# Nanobody replacements at the surface of a PaaI family thioesterase

The target is a PaaI family thioesterase from the Terrabacteria group.

Target sequence: MDVSGLNTRSKGRLPGLIGIEIVESANEKLVSKLDIRDELLAPNGYLHAASVIALADTTCGYGCVLNFKPDVASFTTVELKANFIGTARKGTIFCHAERIHSGKTTEVWDARVSDAETGKLIALFRCTQMLLYRRESSEKSN

Starting nanobody, numbered sequentially along the chain: QVQLVESGGGLVQVGGSLRLSCVVSGSISKLHLVGWYRQAPGKRREMVADISSSGNTKYAGSVKGRFTISRDNAKKTSYLQMNNVKPEDTGVYYCRLLGFKSYWGQGTQVTVSS

All structures and binding effects here are model predictions, and experiments might show otherwise.

## The CDR loops on the target's strands

The L33I/D50E/R96K change seems to hurt predicted binding, and the starting nanobody remains the working design. In CDR1, I33 keeps the packing of L33 against target V23 and K33 but trades F94 for E21. In CDR2, E50 retains the salt bridge to target K33, still near the like charge of D35. In CDR3, K96 only grazes target A116, whose backbone R96 hydrogen-bonds. The lost contacts may explain the decline, but the replacements' effects cannot be separated.

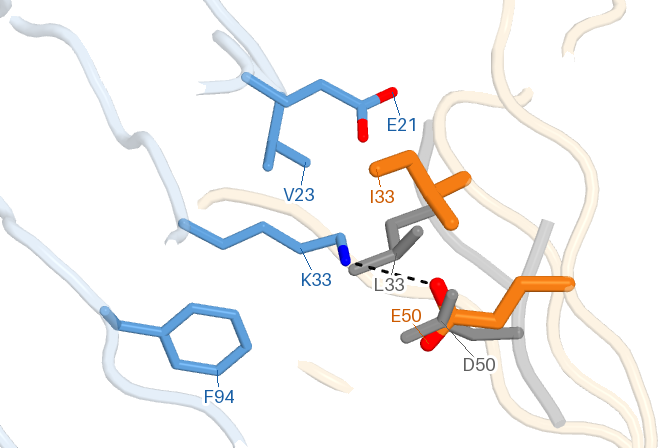
L33I and D50E beside target E21, V23, K33 and F94, with old side chains gray, new ones orange and target residues blue. The close-ups each come from a single predicted structure, whose polar contacts are dashed; only those that persist from model to model count as bonds in the text.

G99D gives a large predicted affinity loss. Binder G99, in CDR3, lightly brushes target V23, E24, V31 and H96, whereas the variant cannot be placed reliably on the target. Aspartate adds bulk and a negative charge near target E24, and either could be unfavorable.

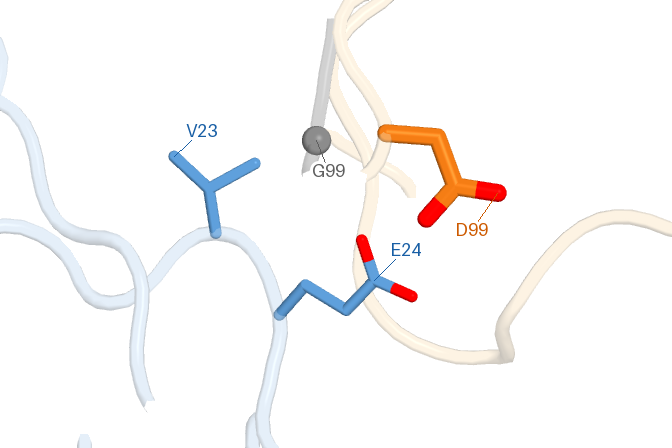
G99D, laid onto the earlier design's pose, near target V23 and E24.

The S52G/R96L/G99E variant is predicted to bind far less strongly than the working design, and its position on the target is uncertain. The replacements remove the side chains that hydrogen-bond to target E21 (from S52 in CDR2) and A116 (from R96), while again putting an acid near E24. Any of these could contribute.

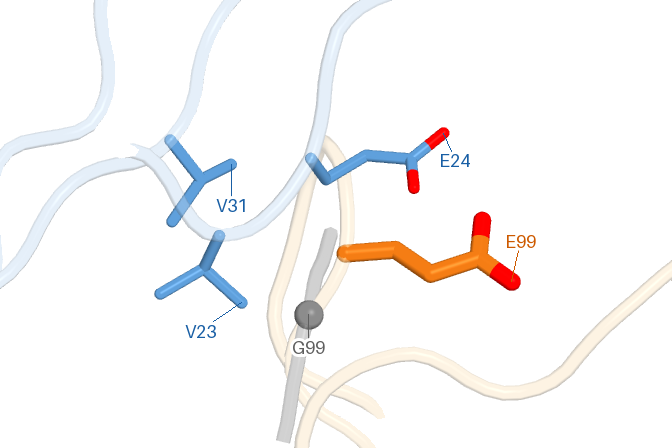
G99E with target V23, E24 and V31.

The modelled grip of the S53G/N56R/L98R variant loosens greatly, leaving no dependable binding geometry. In CDR2, S53 has no steady target contact and N56 only skims target E21. In CDR3, L98 packs against target F94, so a charged arginine at this nonpolar contact is a plausible, though unisolated, cause.

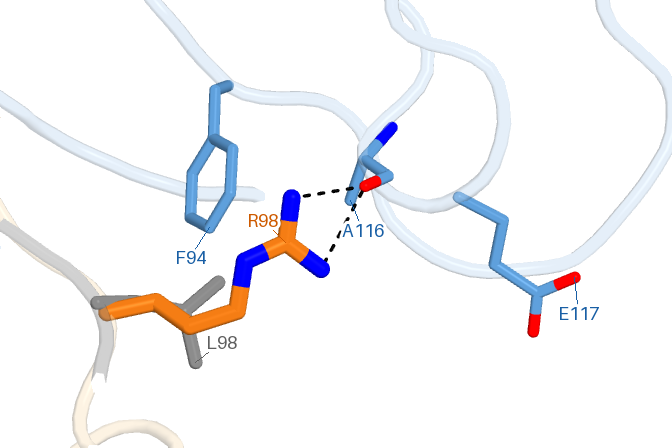
L98R with target F94, A116 and E117.

G99R pushes predicted binding sharply downward. Arginine could in principle pair with target E24, but no reliable complex emerges. In this working design, the long side chain may be hard to fit where glycine makes only glancing contact.

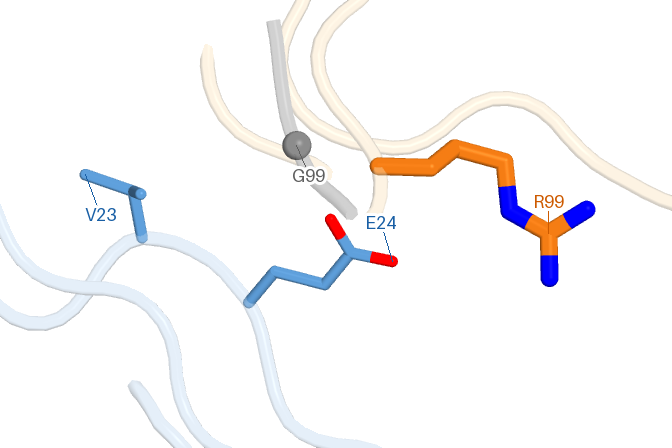
G99R beside target V23 and E24.

For this binder, G99L is expected to hinder binding severely, again without a trustworthy placement. Leucine is uncharged, so charge alone cannot explain the results at binder position 99. The present surroundings may leave little room, or favor the backbone flexibility of glycine.

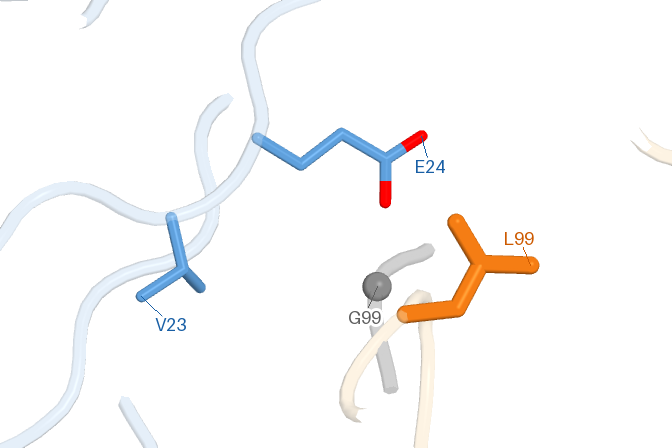
G99L beside target V23 and E24.

The F100L change seems to do almost nothing to predicted binding, and the working design keeps F100. This CDR3 residue packs against target E24, S25, A26, K29, L30 and V31, and its backbone hydrogen-bonds to E24. Leucine preserves all of this except the S25 contact. Elsewhere, binder M47 gains packing against target E117, and binder S54 gains a hydrogen bond to target E21. An aromatic ring appears dispensable when another sizeable hydrophobic group covers the patch.

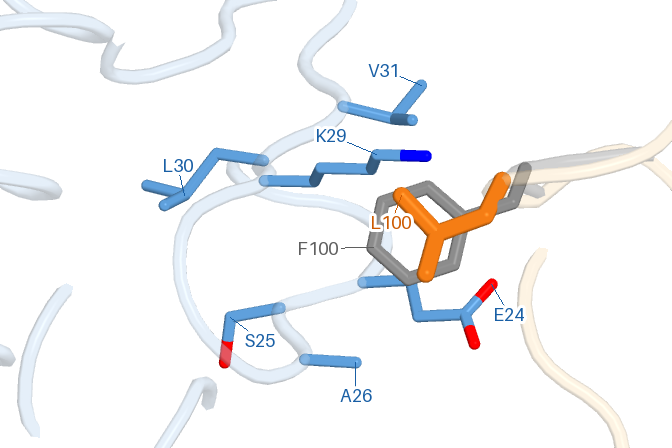
F100L against target E24, S25, A26, K29, L30 and V31.

S52R brings a steep loss in predicted affinity, with no well-defined complex. Binder S52 hydrogen-bonds to target E21. Although arginine complements that acid in charge, it is much longer and may crowd the site or be repelled by nearby target K33.

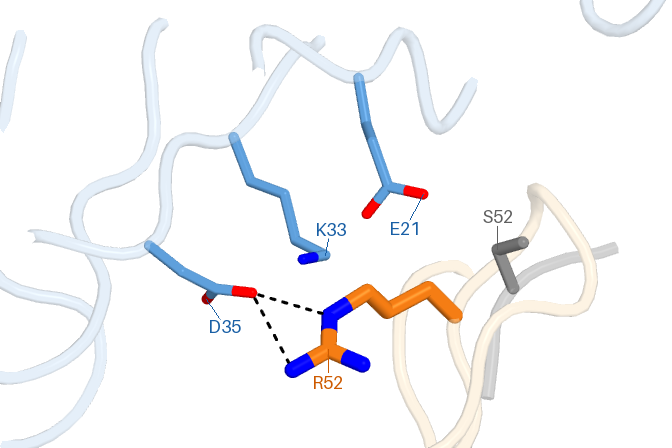
S52R near target E21, K33 and D35.

The D50E/N56K/G99W variant is computed to bind much more weakly than the working design and cannot be positioned with confidence. It lengthens the binder's salt-bridge partner for target K33, adds a positive charge near target E21, and puts the largest side chain in place of glycine. Crowding at position 99 would fit the earlier variants, but is not isolated here.

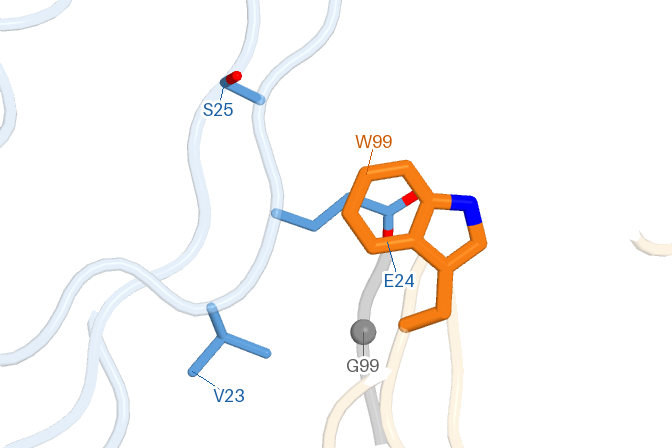
G99W, laid onto the earlier design's pose, near target V23, E24 and S25.

The predicted grip of the H32N/S52V/G99R variant tightens, and it becomes the working design. In CDR1, N32 keeps the hydrogen bonds that histidine makes to target E24 and the V23 backbone, while its packing shifts from E24 to V23. V52 gives up serine's hydrogen bond to target E21 and packs against K33. R99 forms a salt bridge with target E24. Binder R96 also gains packing against target F94, and binder L98 against target V31, while binder F100 loses its backbone hydrogen bond to E24.

Because G99R alone is strongly unfavorable, its effect evidently depends on one or both accompanying replacements. The smaller N32 may give arginine access to target E24, but no single replacement can be credited with the gain.

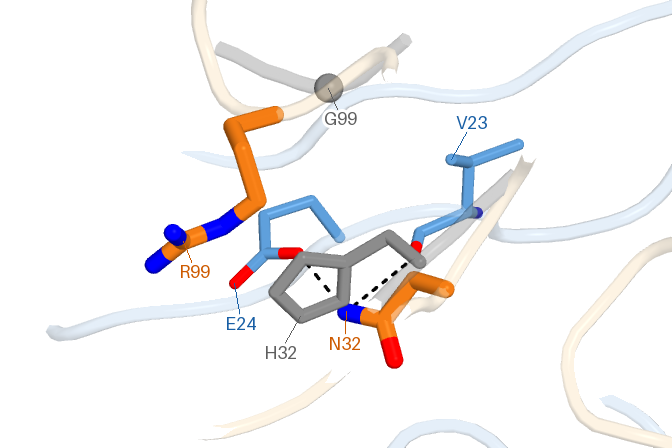
H32N and G99R beside target V23 and E24.

## CDR2 near target K33 and V3

D50E drives predicted binding far below that of the new working design, and the binding geometry becomes uncertain. Binder D50 forms a salt bridge with target K33 close to target D35. Glutamate has the same charge and can form that bridge, as L33I/D50E/R96K shows, but its extra reach may fit poorly between these oppositely charged neighbors.

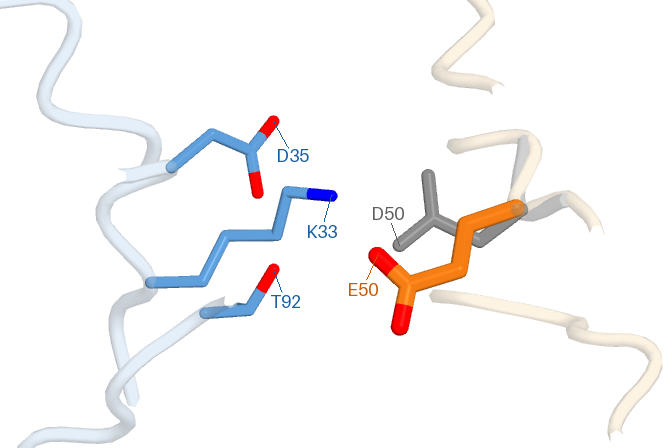
D50E, laid onto the earlier design's pose, near target K33, D35 and T92.

V52K/S53I/K58D is predicted to hinder binding greatly, and yields no reliable placement. Binder V52 packs against target K33 and binder K58 against target D35, so both replacements there bring like charges together. Isoleucine also adds bulk where S53 just grazes target V3. Repulsion is a reasonable inference, though the individual effects are unresolved.

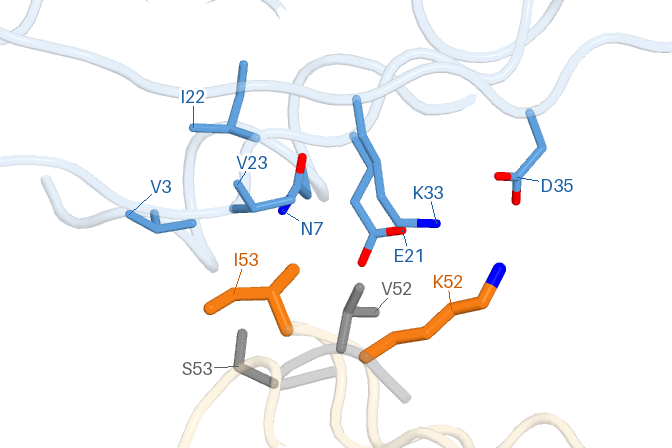
S53I and V52K among target V3, N7, E21, I22, V23, K33 and D35.

The S53G change seems to hurt binding in the prediction. Glycine loses only serine's faint contact with target V3, which hardly explains the decline. Added flexibility in CDR2 may play a part.

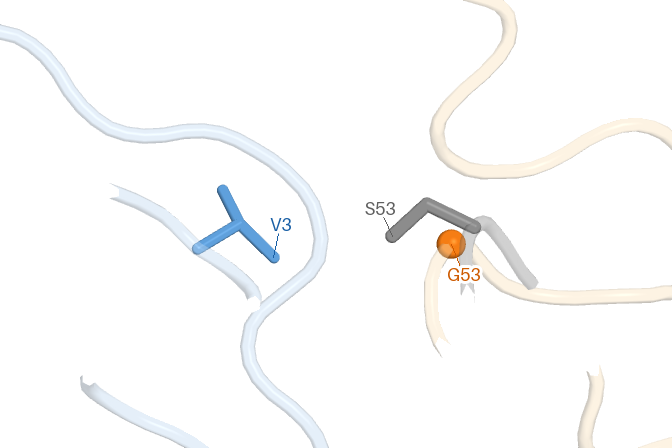
S53G near target V3.

## CDR1 at target V23 and E24

N32Y produces a large predicted drop in affinity, and no credible complex is found. Binder N32 packs against target V23 and hydrogen-bonds to its backbone and to E24. Tyrosine is probably too large to reproduce this close polar fit, particularly with binder R99 also engaging E24.

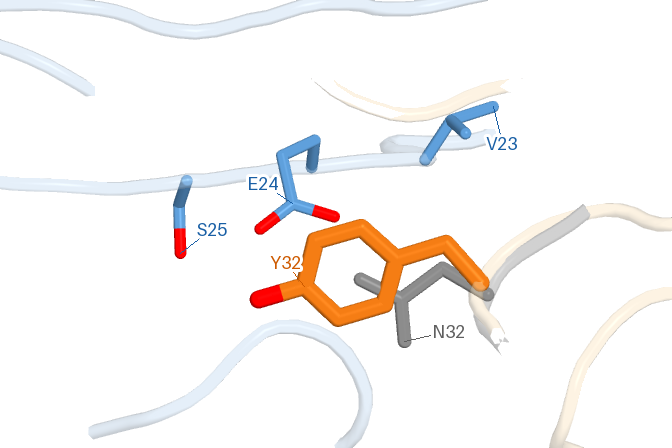
N32Y, laid onto the earlier design's pose, near target V23, E24 and S25.

The N32Q variant is likewise expected to bind far less strongly than the working design, with its placement unresolved. Glutamine offers the same amide one methylene farther out. This suggests that the hydrogen bonds to target V23 and E24 depend on reach as well as chemistry.

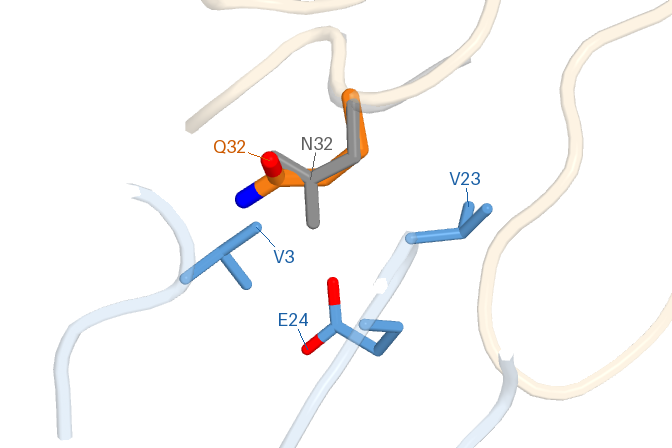
N32Q with target V3, V23 and E24.

## CDR3 at target F94

The computed grip of the L98W variant loosens drastically, and the complex is no longer well defined. Binder L98 packs against target V23, V31 and F94. Tryptophan suits the nonpolar character of this patch but probably exceeds the available space.

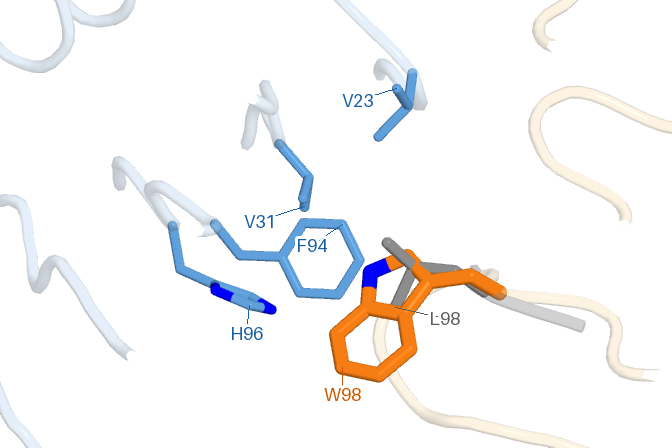
L98W with target V23, V31, F94 and H96.

L98V moves predicted binding upward and is carried into the working design. Valine keeps the packing against target F94 but loses that against V23 and V31, so added contact at this position does not explain the gain. A shorter side chain may let the neighboring CDR3 residues settle more favorably.

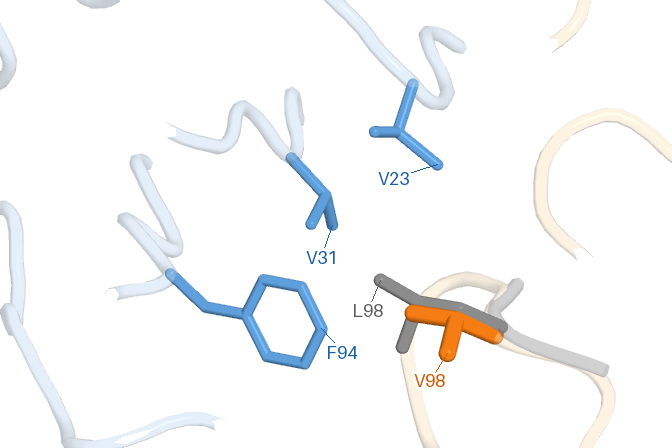
L98V with target V23, V31 and F94.

## The assembled interface

The best design overall carries H32N/S52V/L98V/G99R. It is predicted to bind far better than the starting nanobody, with a confidently modelled interface.

Final sequence: QVQLVESGGGLVQVGGSLRLSCVVSGSISKLNLVGWYRQAPGKRREMVADIVSSGNTKYAGSVKGRFTISRDNAKKTSYLQMNNVKPEDTGVYYCRLVRFKSYWGQGTQVTVSS

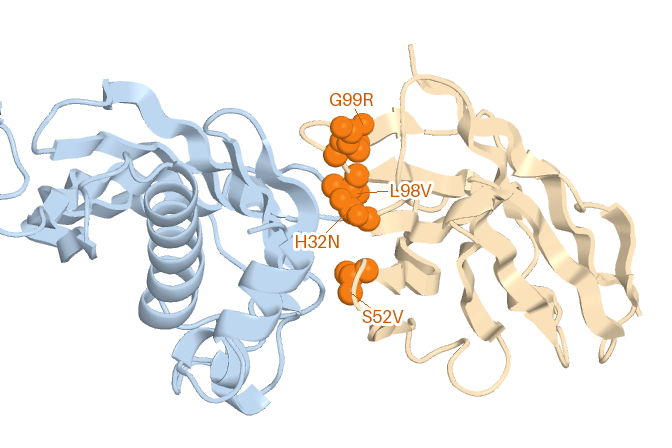
The final complex, with the target pale blue, the binder pale orange and side chains that differ from the start shown as orange spheres.

Around target V23 and E24, the predictions favor a short polar residue at binder position 32, where asparagine hydrogen-bonds to both. They favor the R99 salt bridge to target E24 only in the company of N32 and V52.

At target F94, they favor compact hydrophobic packing from binder V98 and L33, with R96 lying against the ring and hydrogen-bonding to the target A116 backbone. Binder position 100 suits a sizeable hydrophobic residue. F100 covers target E24, S25, A26, K29 and V31 and makes a backbone hydrogen bond to H96, while leucine performs comparably in the starting design.

In CDR2, the favored arrangement has the short acid D50 paired with target K33 and the small V52 packed against target E21 and K33. Binder N56 hydrogen-bonds to target E21, K58 lies against target D35, and serine is preferred to glycine at position 53. Framework residues Y37 and M47 complete the interface at target E117, through packing and a backbone hydrogen bond respectively.

The predictions disfavor glutamine or tyrosine at binder position 32, glutamate at 50, long basic residues at 52, tryptophan at 98, and acids or bulky side chains at 99 in the starting surroundings. Overall, they favor close fit over added bulk, with charges placed where neighboring residues can accommodate them.